Designing a small protein to bind a Mesorhizobium amino acid racemase

How can one small protein suit greasy helix surfaces, an exposed strand edge and a scattering of polar groups all at once? That is the problem at this site on an amino acid racemase from an unclassified Mesorhizobium. Nonpolar surfaces call for side chains that fit them, a strand edge offers backbone hydrogen bonds, and a polar group taken out of water needs a new partner.

The target sequence, which may be one domain of the enzyme: MEAARGLEAAGAHGLVICTNTMHKLADDVQAAVSIPLIHIADATAHAVVEAGVKRPALLATRFTMEQDFYKGRLADKYGLQPVVPNQAGRDMVHRVIYDELCQGVVEDRSKAAYIAEVGRMRRDEKVDSVIMGCTEITMLIGQGDFDIPVFDTTRIHAEAAIEFALS

The starting binder, an 89-residue minibinder: MKKNKIYEILSDDFDPEKFDEEIFDDDFDDPEYIIERRSVLEFLKIYKELLEPLDEDTRPSIYVAPPFDDDEKDPPIFIFLFDKKYKKR

Modelled complex:
Amino acid sequence: MEAARGLEAAGAHGLVICTNTMHKLADDVQAAVSIPLIHIADATAHAVVEAGVKRPALLATRFTMEQDFYKGRLADKYGLQPVVPNQAGRDMVHRVIYDELCQGVVEDRSKAAYIAEVGRMRRDEKVDSVIMGCTEITMLIGQGDFDIPVFDTTRIHAEAAIEFALS
Amino acid sequence: MKKNKIYEILSDDFDPEKFDEEIFDDDFDDPEYIIERRSVLEFLKIYKELLEPLDEDTRPSIYVAPPFDDDEKDPPIFIFLFDKKYKKR
């Protein structure tokens, strides 16, 4: 927190944390400074609302999918209905990130598994879009794989940050 | 192990490869570390892309504060956004 306060004193106007998972600290960080934190979930929520959808499938690390700091913020602050995969789906999504994508390994069978899981969530959970809630997921899937909106949270976050800085 | 420092990103001088080499240690292979590394680099790459069309007088300044050196699992890397009129750190 000392570095954040030092740069605030030097004239910083905004603050960014780059990963979805580290936003578990967002309230503590925001409480420690008077400048706004440009929150990745807020930026993502604005994109979801603007696209006219409300039930995004959330694909991320297990921690992000299972804890409330991210999906709870989307629901409580923006009235969205984020949906995570069932436990088998969450295990698969997380394992592909940790064991394959973090190692630079992109497998066609893992891509197919992600696409199939979104398909199940569309049928069974009525999801209407996809949040790629971990940078690594963009190595595997993208908008071209789906006919529903796909949200690249890293890009959306950077776009929100530059928009803020220019305002 | 890299020393803590505030990394200044000047739009003309910023090189993601050199930033990556200076801030991150290839010896760490923890998935959370790798995810943070890639997320920071991708954010900065996209942010620099978005700055490119702007006149140098309208470009906002950006700084990166890496984790302090006493903790391997320290607070996240912070990115600080400065107003376009800010001419010095």

Every structure and every effect on binding described here is computed rather than measured. Each variant carries one or two swaps in the binder and is compared with the baseline, the best design up to that point.

1. Suppose we swap Y to R at position 47 and P to V at position 60. Would predicted binding get an upgrade? No, it is more of a wash, and the baseline stays. On the binder's second helix, R47 keeps the tyrosine's contact with target I162 but loses A161. In a loop, V60 rests on target A165 and L166 as proline does. Valine and the stem of arginine probably supply enough nonpolar surface to stand in.

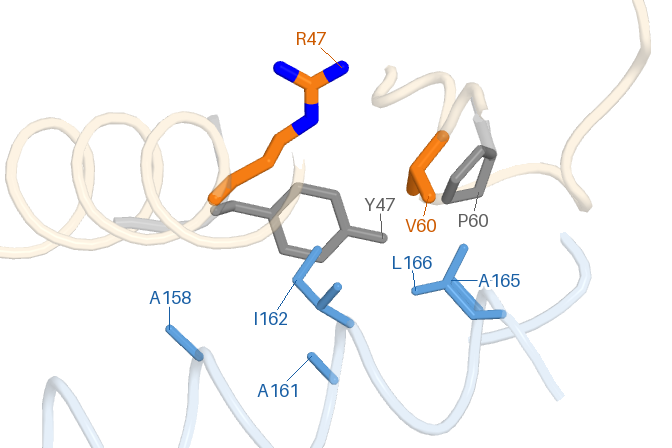
Y to R at position 47 and P to V at position 60 near target A161, I162, A165 and L166, with old side chains gray, new ones orange and target residues blue. Only one of the repeated predictions is pictured each time, with dashes for its possible hydrogen bonds; the discussion ignores those that don't recur across predictions.

2. Are I to T at position 46 and F to D at position 82 bad news for binding? Yes, predicted binding suffers, so neither is kept. On the helix, binder T46 retains target R155 and A158 but loses T154. On the binder's second strand, F82 covers target G11 and A12, whereas aspartate only grazes H13. Both swaps remove nonpolar surface, and either could be responsible.

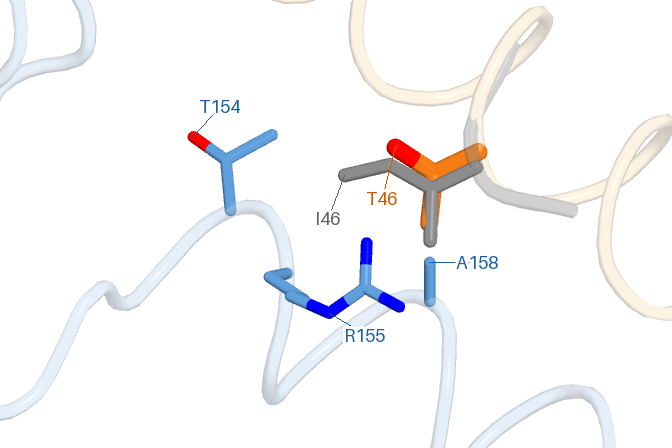
I to T at position 46, with target T154, R155 and A158.

3. Where does a variant with I to H at position 35 and F to L at position 43 land relative to the baseline? Above it in the prediction, so both helix swaps carry forward. Binder H35 keeps the isoleucine's contacts with target Y98, C102, C134 and E136, adds T61, and hydrogen-bonds to E136, plausibly suiting this partly polar pocket. The smaller L43 keeps target C18 and trades V16, H157 and A158 for T154. Binder I77 gains a backbone hydrogen bond to target C18, while binder R38 loses its salt bridge to target E136. Neither swap can claim the credit alone.

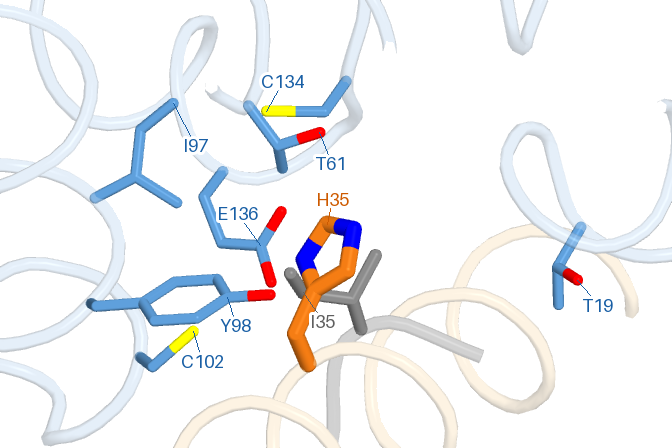
I to H at position 35, with target T61, Y98, C102, C134 and E136.

4. Say we swap F to L at position 68 and E to D at position 72. Is an upgrade predicted? No, little changes, and the baseline holds. Both sit in a binder loop. Leucine touches target A3 just as phenylalanine does, and neither acid at 72 makes a lasting contact.

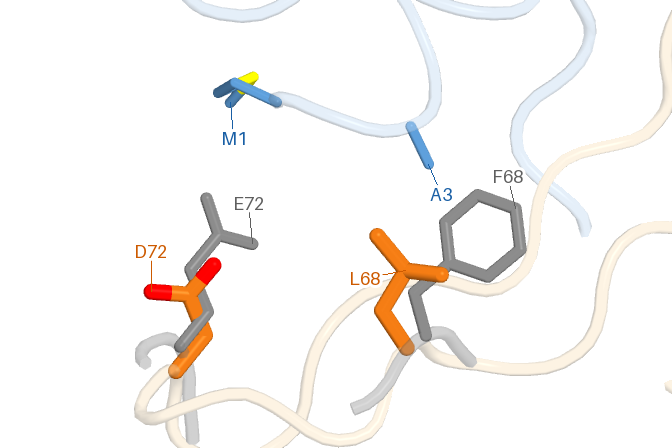
F to L at position 68 and E to D at position 72, with target M1 and A3.

5. Does P to R at position 60 spell trouble for binding? Yes, predicted binding falls, and proline stays. Arginine adds hydrogen bonds to target F164, A165 and S167 but gives up L166, and binder L81 loses target V16 and A161. Since valine is tolerated here in variant 1, a compact nonpolar side chain may matter more than extra hydrogen bonds.

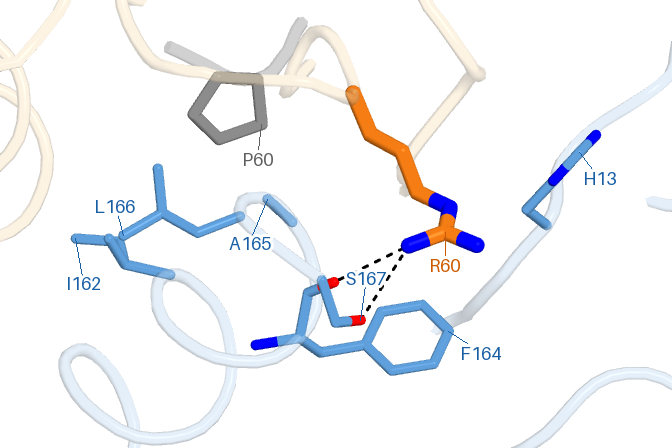
P to R at position 60, with target F164, A165, L166 and S167.

6. Where do Y to L at position 47 and T to E at position 58 leave the design? On par with the baseline in the prediction, so they are set aside. Binder L47 keeps target A158 and I162 and drops A161, while loop position 58 merely brushes target L166 either way. Position 47 apparently can do without a ring.

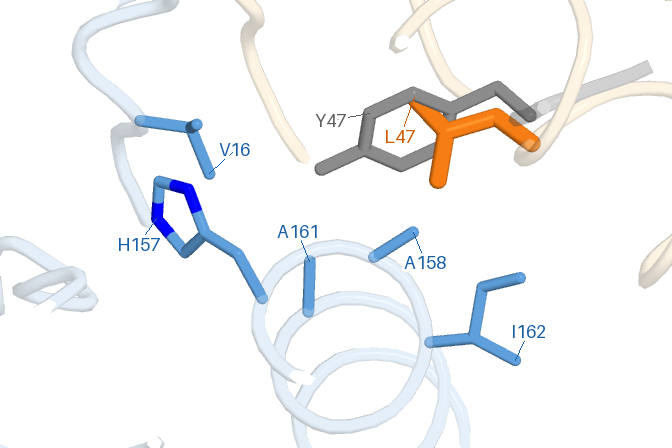
Y to L at position 47, with target A158, A161 and I162.

7. Imagine swapping F to G at position 80. Would that be an upgrade? Yes, predicted binding improves, and this becomes the baseline. On the binder's strand, phenylalanine presses against target L7, A12 and L15, while glycine hardly touches anything. However, binder A65 now reaches target L7, and binder F68 gains target E2 and G6. Removing the ring may let these neighbors settle against the target's first helix.

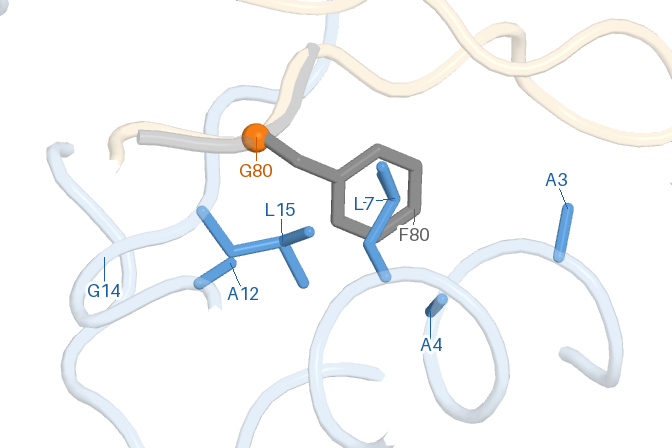
F to G at position 80, with target L7, A12, G14 and L15.

8. Is D to K at position 83 bad news for binding? No, the predicted effect is neutral, and aspartate remains. This binder loop residue keeps a hydrogen bond to target H13, now through backbone, and lysine also reaches target F164, A165 and S167. Binder D71 loses its hydrogen bonds to target M1 and E2, which may offset the gains.

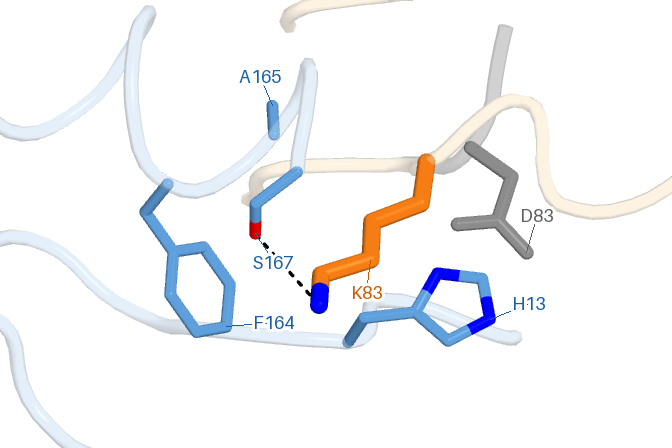
D to K at position 83, with target H13, F164, A165 and S167.

9. Where does L to F at position 51 land? Below the baseline in the prediction, so leucine stays. Both side chains touch target I162 from the binder's helix, but with the ring present, binder Y47 loses target I162 and binder L50 loses target E159. The extra bulk probably crowds its neighbors.

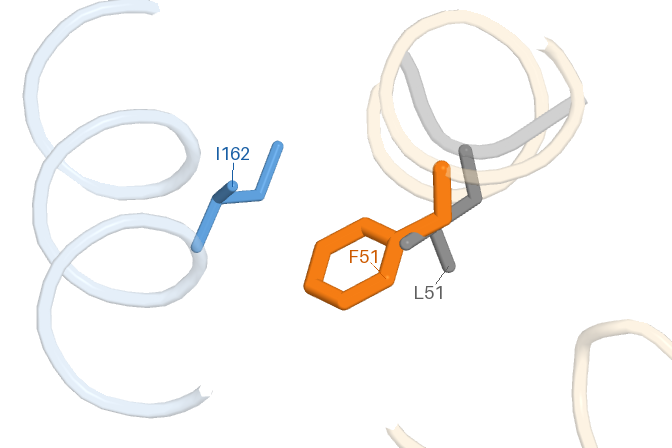
L to F at position 51, with target I162.

10. Suppose we swap E to D at position 36 and P to I at position 67. Would binding get an upgrade? No, a large downgrade is predicted, and both are dropped. On the helix, binder E36 hydrogen-bonds to target T19 and T21, which the shorter aspartate only skims. In the loop, binder I67 gains target E2 and A3, where proline has no regular contact, but binder F68 loses both, along with target G6. Either change could be costly.

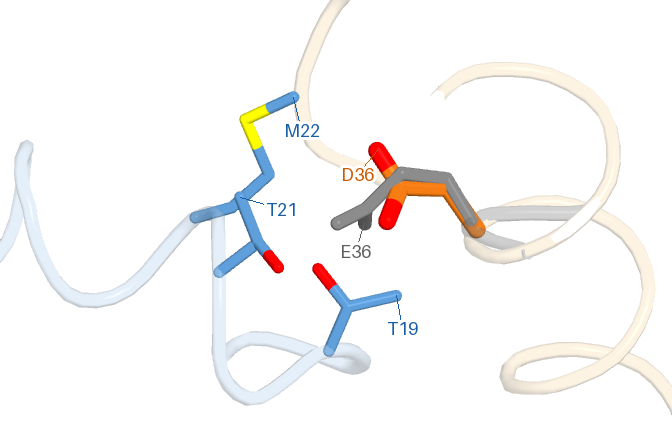
E to D at position 36, with target T19, T21 and M22.

11. Do I to T at position 6 and L to M at position 43 hurt binding? No, the prediction is about level, and the baseline stands. Binder loop residue 6 touches target L7 either way. Binder M43 keeps target C18 and T154 and adds H157, so a flexible nonpolar chain seems an adequate substitute for leucine.

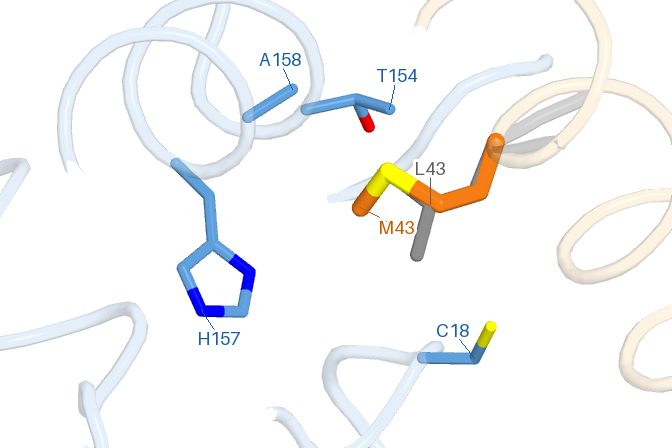
L to M at position 43, with target C18, T154 and H157.

12. Where does pairing V to A at position 40 with D to K at position 83 put the design? Below the baseline in the prediction, so neither is adopted. Binder K83 again contacts target H13, F164 and A165, though not S167. Since that swap is neutral alone, suspicion falls on A40 or the combination. Yet valine and alanine at this helix position both only graze target C18 and T19, so the contacts offer little explanation.

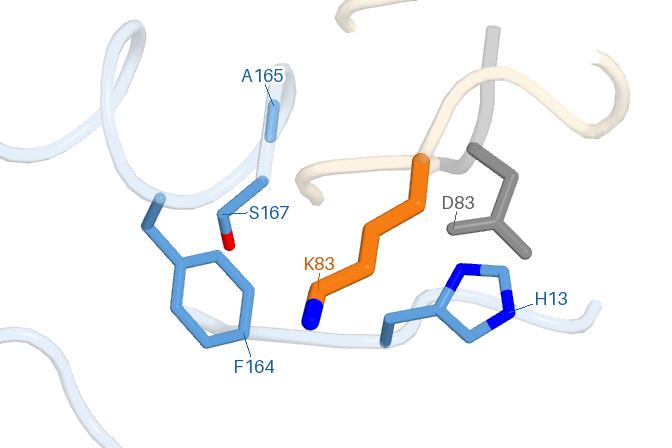
D to K at position 83, with target H13, F164, A165 and S167.

13. Say we swap I to Y at position 9 and E to D at position 36. Is that an upgrade? No, predicted binding drops steeply, and the baseline stays. Binder loop position 9 has no stable target contact either way, while D36 again lacks the hydrogen bonds to target T19 and T21. Two large losses now share this aspartate, making it the likely cause, though it is never tested alone.

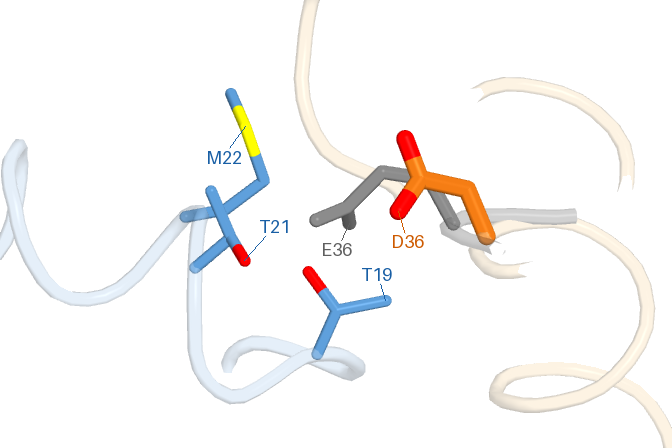
E to D at position 36, with target T19, T21 and M22.

14. Are F to Y at position 68 and F to D at position 78 bad news? Yes, predicted binding weakens, and both are discarded. Binder Y68 keeps target E2 and A3 but loses G6. On the strand, binder F78 nestles among target A3, A4, L15, I17 and V29, whereas aspartate makes only glancing contacts. A charge in this greasy pocket is the likelier problem.

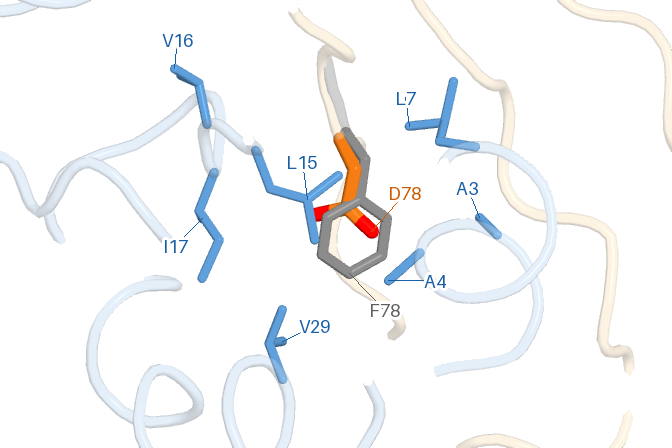
F to D at position 78, with target A3, A4, L15, I17 and V29.

15. Where does a variant with Y to D at position 47 and F to N at position 78 land? Far below the baseline in the prediction, so it goes no further. No reliable bound arrangement emerges, leaving no new contacts to read. The original rings cover two nonpolar target patches, around I162 and I17, and making both side chains small and polar plausibly removes too much grip.

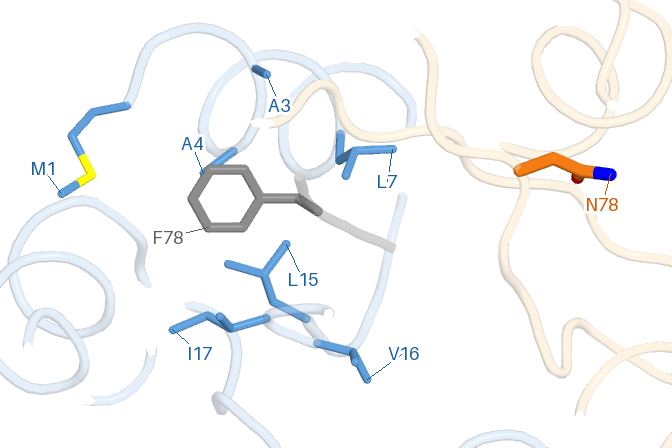
F to N at position 78, with the variant laid onto the earlier design's pose near target A3, A4, L15 and I17.

16. Imagine swapping P to Q at position 31 and L to Y at position 51. Would binding improve? No, a downgrade is predicted, and the baseline holds. On the helix, binder Q31 keeps proline's contact with target Y98 and adds hydrogen bonds to Y98 and D99. Binder Y51 still touches target I162. The contacts show no clear cause, but variant 9 suggests that a ring at 51 fits poorly.

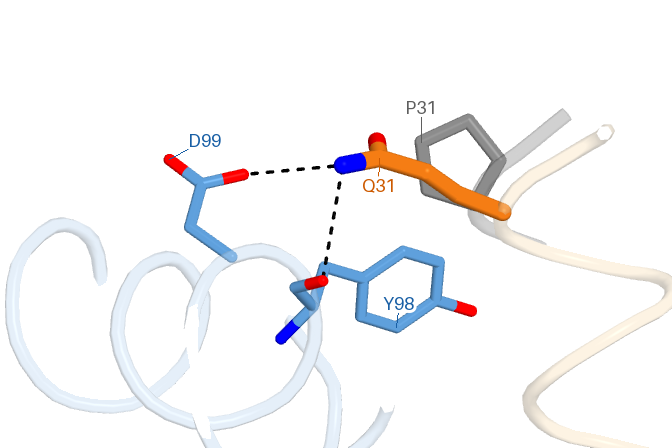
P to Q at position 31, with target Y98 and D99.

17. Does E to Q at position 36 harm binding? No, the predicted effect is neutral, and glutamate stays. Glutamine only brushes target T19, T21 and M22, so neither the charge nor glutamate's hydrogen bonds appear essential. It does share glutamate's length, which suggests that aspartate's trouble lies in being shorter, or in suiting a helix less well.

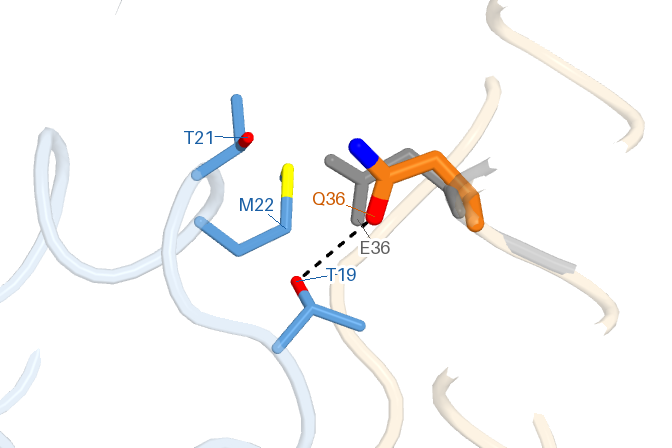
E to Q at position 36, with target T19, T21 and M22.

18. Where do R to Q at position 59 and F to L at position 78 leave the design? Below the baseline in the prediction, so neither is kept. Binder loop residue 59 loses only a faint touch on target L166. Binder L78 keeps target A3, A4 and I17 but no longer reaches L15 or V29, so leucine is probably too small for the pocket.

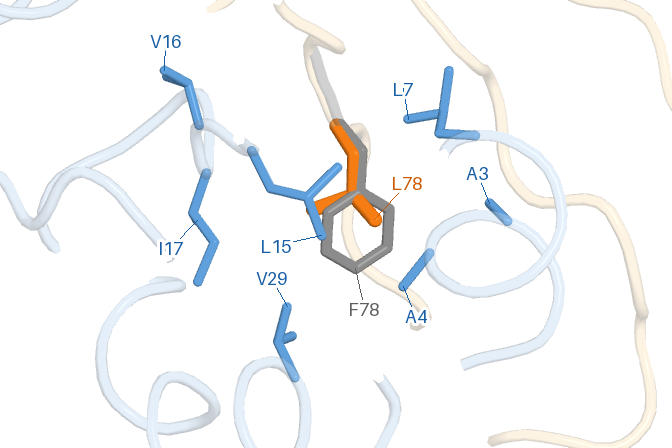
F to L at position 78, with target A3, A4, L15, I17 and V29.

The best design overall is variant 7, which carries I to H at position 35, F to L at position 43 and F to G at position 80. It is predicted to bind far better than the start, with a confidently modelled interface.

Its sequence: MKKNKIYEILSDDFDPEKFDEEIFDDDFDDPEYIHERRSVLELLKIYKELLEPLDEDTRPSIYVAPPFDDDEKDPPIFIGLFDKKYKKR

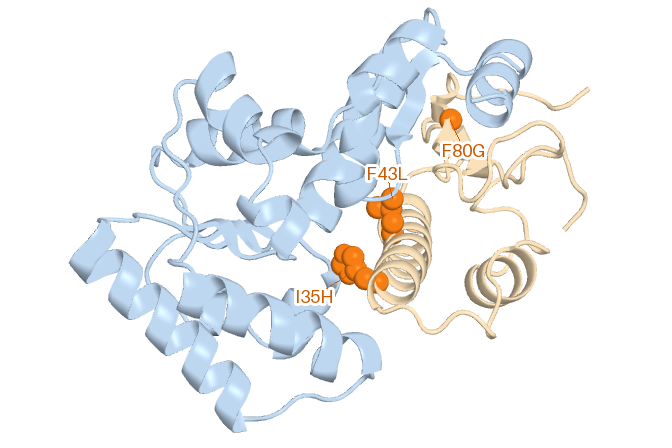
The whole final complex, with the target pale blue, the binder pale orange and the side chains that differ from the start as orange spheres.

So what does this target want from a binder? The predictions favor a strand whose backbone, at binder positions 77, 79 and 81, pairs with target H13 through C18. That strand does best with a large nonpolar ring at 78, facing target L15, I17 and V29, and with glycine rather than phenylalanine at 80.

Along the binder's helix, they favor histidine at 35 beside target E136, together with leucine or methionine at 43. Position 36, near target T19 and T21, takes glutamate or glutamine. Around target I162, A165 and L166, they favor leucine at 51, a compact nonpolar residue at 60 and a side chain with some carbon bulk at 47.

The choices to avoid are arginine at 60 and a ring at 51 and, on the evidence of paired swaps, aspartate at 36, smaller or polar residues at 78, alanine at 40, and making 46 and 82 polar together. Added hydrogen bonds do not guarantee better predicted binding here, and the fit of each side chain among its neighbors appears to count for more.